# Shaping a minibinder against a Streptomyces oxidoreductase

Our target was a deazaflavin-dependent oxidoreductase of the nitroreductase family, from Streptomyces. The site was a largely helical surface, mixing charged side chains with hydrophobic ones.

The target sequence, possibly a single domain: MSRPTRVHTIRRHLVQGGLNDLGLTEAEQTSDRPLTEHDDGFSVRQTVDETGTLVVIAAAYGPDWFANLREVRHRLEQPYVKCHVDGNAAGLADNEVRVRWATSDELQARKTAAAKRQAPVRELLRRQQAEERAAEERAELEAAGQSGLF

The starting binder, 92 residues long: SEEERLKEEVKQYARLYATQVKKSLPELDLDLGEVERLLREGEFKELMDILFKVARVIRARGGDPKYKILNDIFDELRDVYDQLVEVIERAR

Computed backbone of the complex, before any changes:
């Protein structure tokens, strides 16, 4: 049984992410008006998927609509937001993505992939910190050695 | 506190990212002195705005494997920064 994804929840996450909610109606979102004539921002609308489950369309607008869409996707894919974002669903315009809750299996796969990514990054951080400590120790020994010569 | 822990993590990852970007892509002219100043002053939003622009340029170069580590570092940095922002907003 698929958990419904409601538009007010997705809107809240995007606003909390600092994105500009344009509040466009469904008619405005599907109109012929050029995307670049809007302010940079987003709008959302409620729809259903092929099984009748409530899902959300998130759309980006403005002169930089392509970058805005990337930010929408990035924000919703954050681990604590737990959304699945589909840019390839049938019937989407170029400035749109379809959003639903991620499944438990999808969330687990993300945790596994993040852990694989984290390990090399954390190793680099450890190496950099060790190099900084070693440099500090060499400077201290040099200072102590210079004092001891006299 | 969780807020102070997250601030320290943001500083650690931001310094790592900036250092690795400067080493790998000196032509981007990332100003390490300005990064250090912003870290010292605690201006995390201004720092992240600068680093987002750098990351956008690097990611636009496609999925070239030589940039994978830079993208991975930035993704860790952004995740920690997003957590810090959430913690600060909950405290209001």
């Amino acid at each position: 049984m698929s958990r419904p994804t409601r538009v007010h929840t997705i809107r809240r996450h995007l606003v909390q992410g600092g994105l500009n909610d344009l509040g466009l109606t469904e008619a405005e979102q599907t109109s012929d008006r050029p995307l670049t004539e809007h302010d940079d921002g987003f709008s959302v609308r409620q729809t259903v998927d092929e099984t009748g489950t409530l899902v959300v369309i998130a759309a980006a607008y403005g002169p930089d609509w392509f970058a805005n869409l990337r930010e929408v996707r990035h924000r919703l894919e954050q681990p604590y937001v737990k959304c699945h974002v589909d840019g390839n669903a049938a019937g989407l315009a170029d400035n749109e993505v379809r959003v639903r809750w991620a499944t438990s299996d999808e969330l687990q796969a993300r945790k596994t992939a993040a852990a694989k990514r984290q390990a090399p990054v954390r190793e680099l951080l450890r190496r950099q910190q060790a190099e900084e400590r070693a440099a500090e120790e060499r400077a201290e020994l040099e200072a102590a050695g210079q004092s001891g010569l006299f | 506190s969780e807020e102070e822990r997250l601030k320290e993590e943001v500083k650690q990852y931001a310094r790592l990212y900036a250092t690795q970007v400067k080493k790998s892509l000196p032509e981007l002219d990332l100003d390490l002195g300005e990064v250090e100043r912003l870290l010292r002053e605690g201006e995390f939003k201004e720092l992240m705005d600068i680093l987002f622009k750098v990351a956008r340029v690097i990611r636009a170069r496609g999925g070239d494997p030589k940039y994978k580590i830079l993208n991975d570092i930035f993704d860790e940095l952004r995740d920690v920064y997003d957590q810090l922002v959430e913690v600060i907003e909950r405290a209001r």

Every structure here was computed, and every verdict on binding came from a predicted interface rather than an experiment. In each trial, a script mutated the binder's best version so far, which we'll call the parent sequence.

At the outset, binder Tyr13 and Leu16 in helix 1, with Ile69 and Ile73 in helix 4, covered a hydrophobic patch formed by target Val121, Leu124 and Leu125. Charged residues along helix 4 paired with target Glu71, Arg75 and Arg117.

## Trial 1: arginine 15 to lysine, isoleucine 73 to aspartate, arginine 78 to tyrosine

This combination ranked far worse, with no reliable pose. Binder Arg15 had only grazed the target, but Ile73 had rested on target Val121, and Arg78 had paired with target Glu71. Putting a charge against valine was plausibly costly, though no mutation was tested alone.

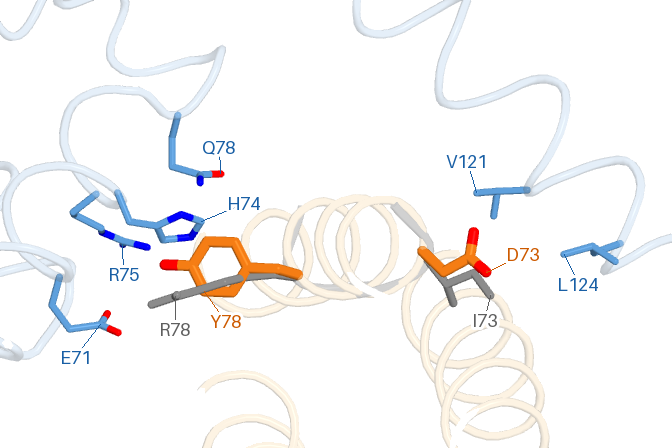
Tyr78 and Asp73 overlaid on the earlier pose near target Glu71 and Val121, with old side chains gray, new ones orange and target residues blue. The close-ups each come from a single predicted structure, whose polar contacts are dashed; the discussion ignores those that don't recur across predictions.

## Trial 2: leucine 16 to lysine, isoleucine 73 to leucine, arginine 78 to phenylalanine

Again the variant ranked far worse and could not be placed confidently. Binder Leu16 had lain against target Leu124, Leu125 and Gln128, a mostly greasy setting for lysine. Position 73 stayed hydrophobic, while phenylalanine could not reproduce Arg78's salt bridge.

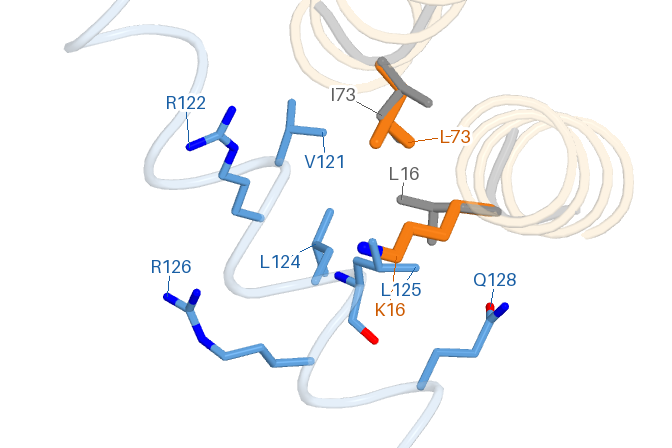
Lys16 and Leu73 overlaid on the earlier pose near target Val121, Leu124 and Leu125.

## Trial 3: aspartate 82 to tyrosine

The ranking hardly moved. In helix 4, tyrosine traded a salt bridge with target Arg75 for hydrogen bonds to that arginine and the Gly17 backbone, plus packing against target Gln16, Gly17 and Tyr80. Binder Glu86 lost touch with target Tyr80. Gains and losses apparently cancelled, and Asp82 stayed.

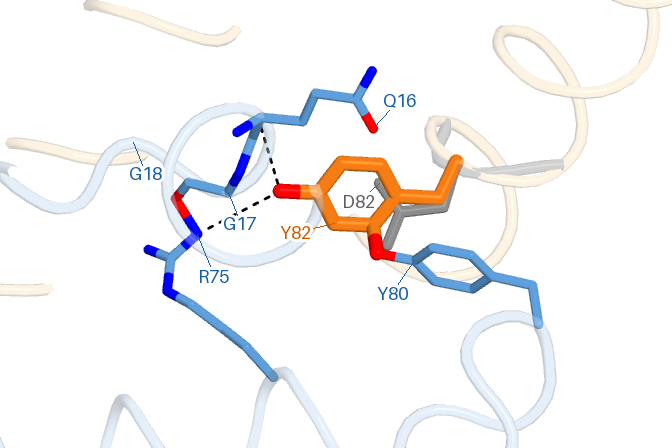
Aspartate 82 to tyrosine near target Gly17, Arg75 and Tyr80, with the old binder overlaid on the new pose.

## Trial 4: leucine 16 to glutamine, arginine 78 to lysine

Together these ranked far worse, leaving the pose uncertain. Lysine preserved the charge that had faced target Glu71, whereas glutamine put a polar amide where leucine had met the target's leucines. That made position 16 the likelier culprit, without proving it.

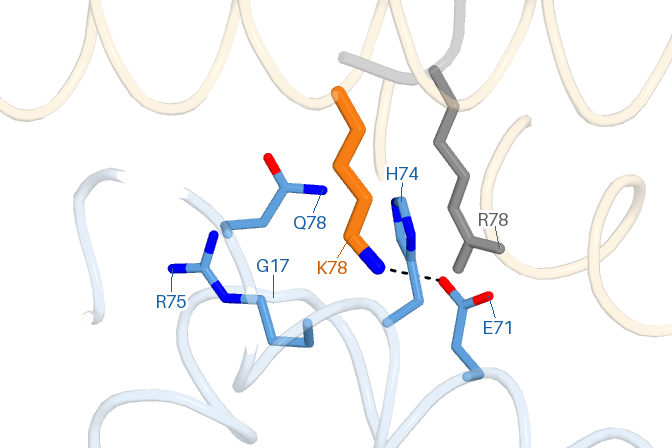
Arginine 78 to lysine near target Glu71, His74 and Arg75.

## Trial 5: glutamate 76 to aspartate

This mutation ranked better and entered the parent sequence. The shorter acid in helix 4 kept its salt bridge to target Arg117 and hydrogen bond to Gln118, but left Val121. Elsewhere, binder Gln12 moved from target Leu125 to a hydrogen bond with Gln129, while Arg56 and Arg59 of binder helix 3 reached target Glu71 and His74. The benefit may have come from this wider resettling.

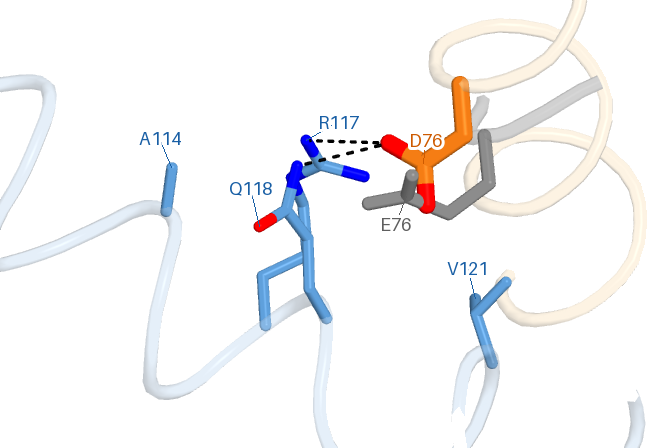
Glutamate 76 to aspartate beside target Arg117, Gln118 and Val121.

## Trial 6: arginine 15 to serine, arginine 59 to asparagine

The pair ranked worse. Serine gained a hydrogen bond to target Gln128, but Asn59 merely leaned on target Arg70, giving up arginine's salt bridge with Glu71 and contact with His74. Binder Arg78 took over the bridge, perhaps an incomplete replacement.

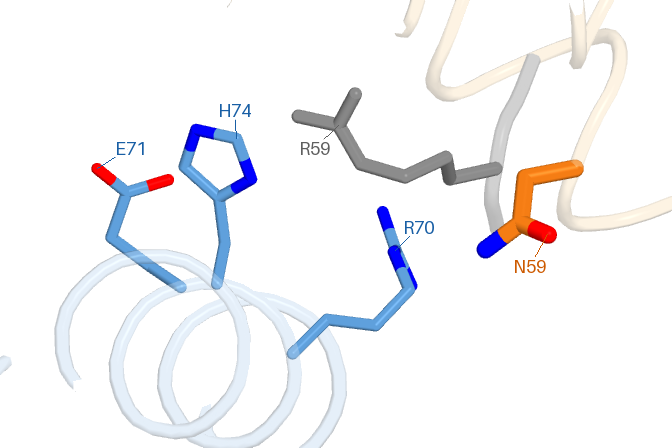
Arginine 59 to asparagine near target Arg70, Glu71 and His74.

## Trial 7: tyrosine 13 to leucine, leucine 16 to glutamate, isoleucine 69 to leucine

A far worse ranking followed, and no dependable pose emerged. All three original side chains had touched the hydrophobic patch. Glutamate beside target Leu124 and Leu125 looked the least suitable, although reshaping its partners could also have hurt.

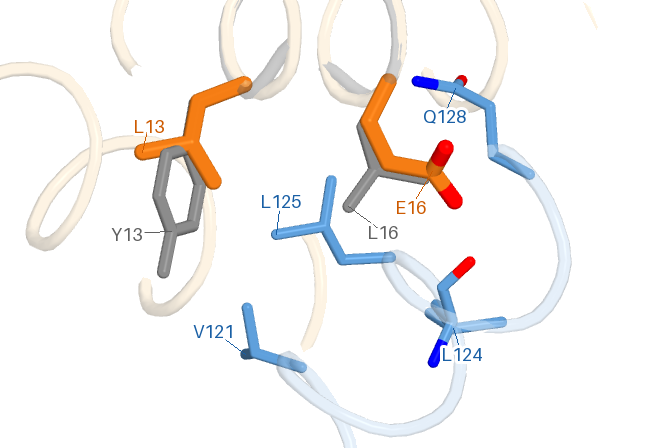
Glu16 and Leu13 overlaid on the earlier pose near target Leu124 and Leu125.

## Trial 8: leucine 28 to isoleucine, aspartate 76 to glutamate

This variant ranked worse. Position 28, in a binder loop, had no lasting target contact in either form. Glutamate regained target Val121, but binder Gln12 lost its hydrogen bond to target Gln129, and binder Arg78 left target Gly17 and Gln78. That agreed with the earlier preference for aspartate in this background.

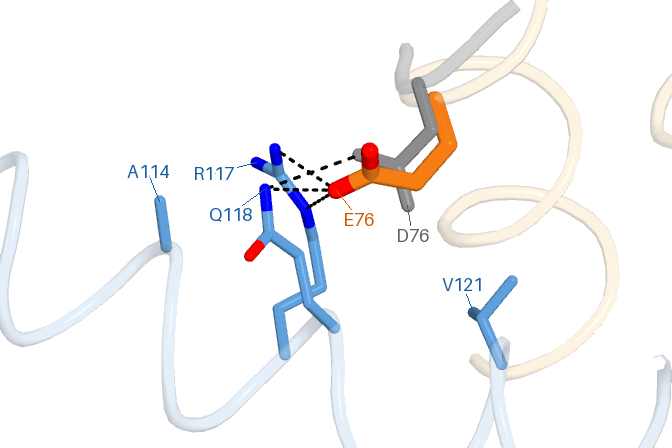
Aspartate 76 to glutamate beside target Arg117, Gln118 and Val121.

## Trial 9: aspartate 72 to arginine

On its own, this charge reversal ranked far worse. The helix 4 residue still touched target Arg117 but lost a backbone hydrogen bond to it, and binder Arg56 and Arg59 lost interactions with target Glu71. Repulsion between the neighbouring arginines was a reasonable explanation.

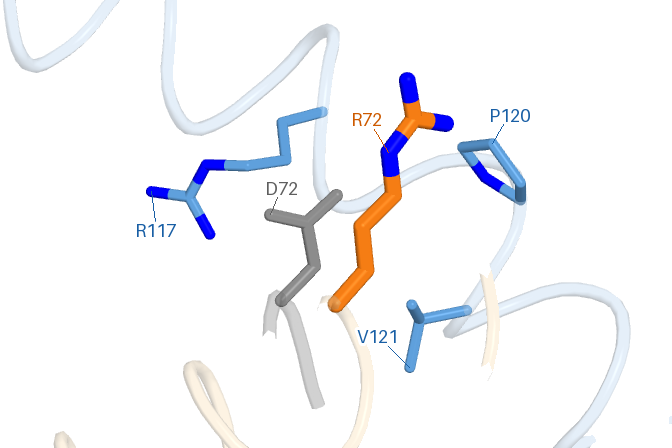
Aspartate 72 to arginine near target Arg117, Pro120 and Val121.

## Trial 10: glutamine 12 to isoleucine, leucine 16 to methionine, aspartate 72 to tyrosine

These mutations ranked far worse, without a trustworthy pose. Isoleucine could not supply Gln12's hydrogen bond to target Gln129, methionine altered the shape facing the target's leucines, and tyrosine removed the acid beside target Arg117. Their effects could not be separated.

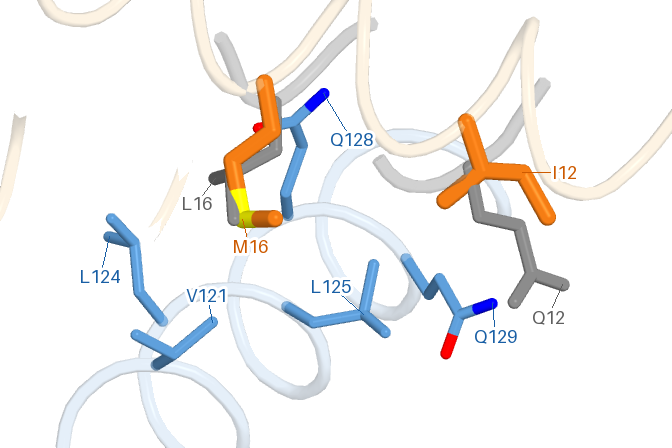
Leucine 16 to methionine and glutamine 12 to isoleucine near target Leu124, Leu125 and Gln129.

## Trial 11: glutamine 20 to glutamate

The variant ranked about level with the parent sequence and was not kept. Glutamine in helix 1 had only brushed target Leu124, and glutamate found no steady partner. A new hydrogen bond from binder Glu89 to target Gln16 brought no evident advantage.

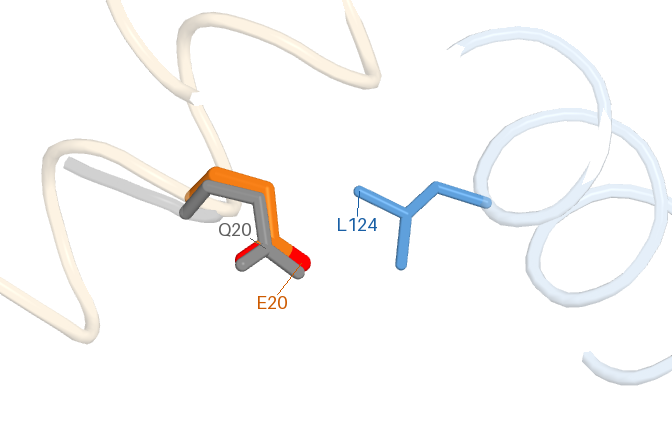
Glutamine 20 to glutamate near target Leu124.

## Trial 12: phenylalanine 52 to lysine, aspartate 72 to glutamine, arginine 78 to histidine

Here the design ranked far worse. Binder Phe52, in helix 3, had covered target Gly17 and Gly18, Asp72 had met target Arg117, and Arg78 had hydrogen-bonded to the target's Gly17 backbone. Each replacement made only glancing contact, suggesting a loosening across the site.

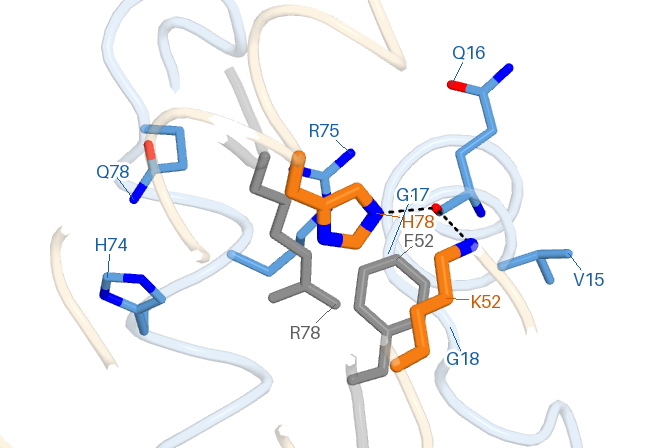
Arginine 78 to histidine and phenylalanine 52 to lysine near target Gly17, Gly18 and Arg75.

## Trial 13: glutamine 20 to histidine, aspartate 76 to glutamate, arginine 78 to glutamate

This set ranked better, and all three mutations joined the parent sequence. Binder Arg78 had sat close to the like charge of target Arg75, and glutamate turned that encounter into a salt bridge. Binder Glu76 regained target Val121 and switched its bridge from Arg117 to Arg122, while His20 remained peripheral. Since restoring Glu76 had accompanied a decline earlier, the charge reversal at 78 seemed the likeliest contributor, though it was never isolated.

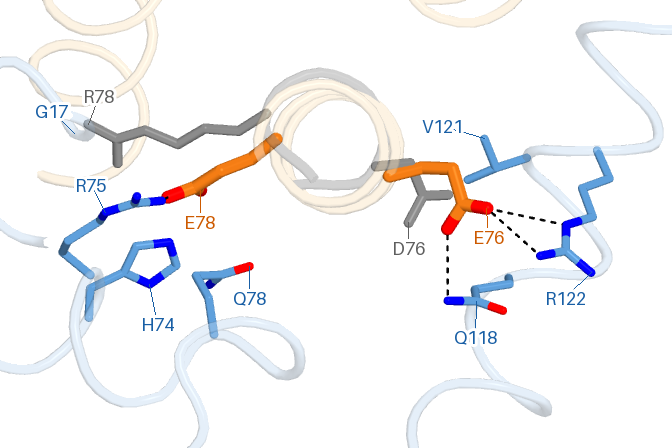
Arginine 78 to glutamate and aspartate 76 to glutamate near target Arg75, Val121 and Arg122.

## Trial 14: glutamine 12 to glycine, glutamate 76 to leucine

The resulting design ranked better and became the parent sequence. Glycine gave up the hydrogen bond to target Gln129. Leucine surrendered glutamate's polar bonds but nestled against target Gln118, Val121 and Arg122, plausibly extending the hydrophobic cover. Meanwhile, binder Tyr13 hydrogen-bonded to target Arg122 and binder Asp72 formed a salt bridge with target Arg117, so both arginines had partners. Neither mutation could claim the gain alone.

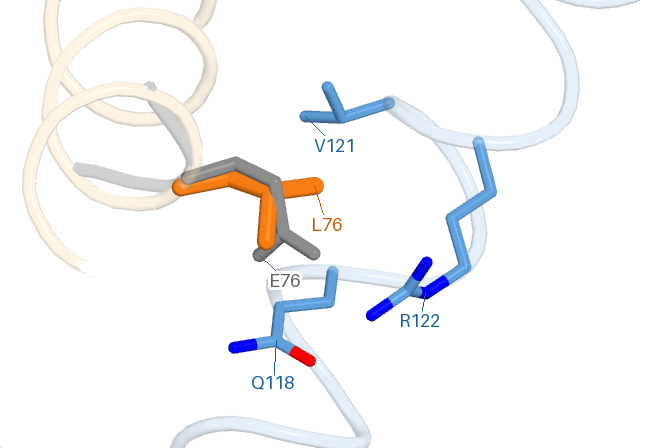
Glutamate 76 to leucine beside target Gln118, Val121 and Arg122.

## Trial 15: valine 85 to serine

This left the ranking essentially unchanged, and valine stayed. Late in helix 4, packing against target Gln16 gave way to a hydrogen bond with it, apparently an even exchange.

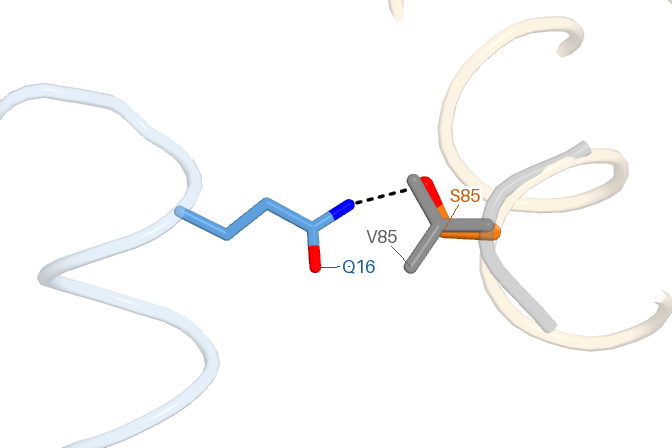
Valine 85 to serine beside target Gln16.

## Trial 16: glutamate 78 to aspartate, glutamine 83 to arginine, arginine 90 to lysine

Combined, these helix 4 mutations ranked worse. Aspartate kept the bridge to target Arg75 but no longer reached target Gln78. Position 83 still lay against target Tyr80, while position 90 lost its faint contact there. Such modest differences did not clearly explain the drop.

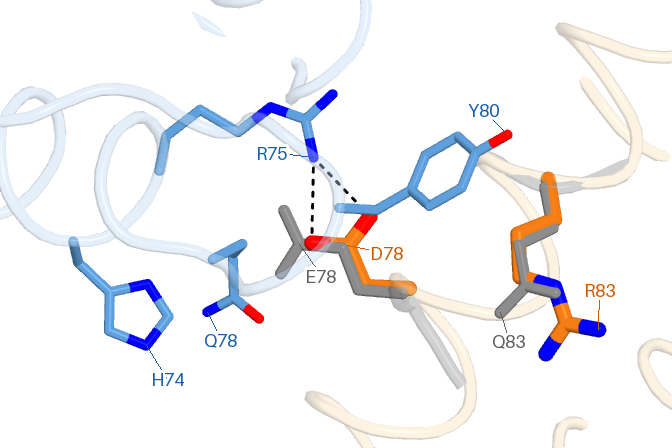
Glutamate 78 to aspartate and glutamine 83 to arginine near target Arg75, Gln78 and Tyr80.

## Trial 17: leucine 16 to tyrosine, asparagine 71 to tyrosine, aspartate 79 to glutamate

The variant ranked far worse. Binder position 71 stayed clear of the target, and Glu79 gained contacts with target Tyr80 and Gln118. However, binder Tyr16 and Ile69 both lost target Leu124, Tyr13 lost target Val121, and Asp72 lost its bridge to target Arg117. The larger ring at 16 may have disturbed the fit over the patch.

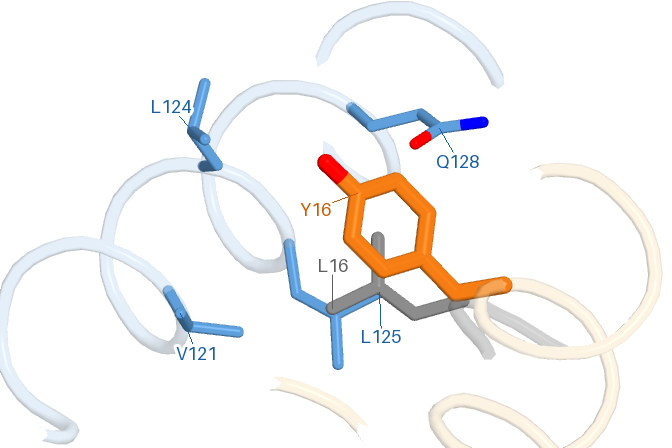
Leucine 16 to tyrosine near target Val121, Leu124, Leu125 and Gln128.

## What this target wanted

The best design came from trial 14 and ranked far better than the start, with a confidently predicted interface. It carried glutamine 12 to glycine, glutamine 20 to histidine, glutamate 76 to leucine and arginine 78 to glutamate.

Its sequence: SEEERLKEEVKGYARLYATHVKKSLPELDLDLGEVERLLREGEFKELMDILFKVARVIRARGGDPKYKILNDIFDLLEDVYDQLVEVIERAR

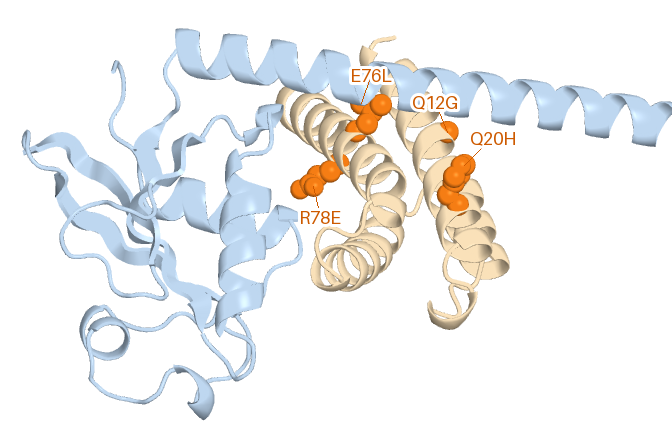
The final complex, with the target pale blue, the binder pale orange and side chains differing from the start as orange spheres.

The predictions favored hydrophobic cover over target Val121, Leu124 and Leu125, supplied by binder Tyr13, Leu16, Ile69, Ile73 and Leu76. Around it, they favored complementary charges: binder Asp72 and Asp75 toward target Arg117, Glu78 and Asp82 toward target Arg75, and Arg59 toward target Glu71. Binder Phe52 and Arg56 met the target around Gly17, with arginine bonding to its backbone, while binder Gln83 and Glu86 rested on target Tyr80. Binder positions 20, 82 and 85 tolerated the single substitutions tried.

The clearest thing to avoid was a positive charge at binder position 72. The predictions also disfavored every variant that replaced Leu16 or Ile73, although those mutations always came with others. More contacts alone did not ensure stronger predicted binding, and the favored design kept the hydrophobic patch covered and the surrounding charges paired.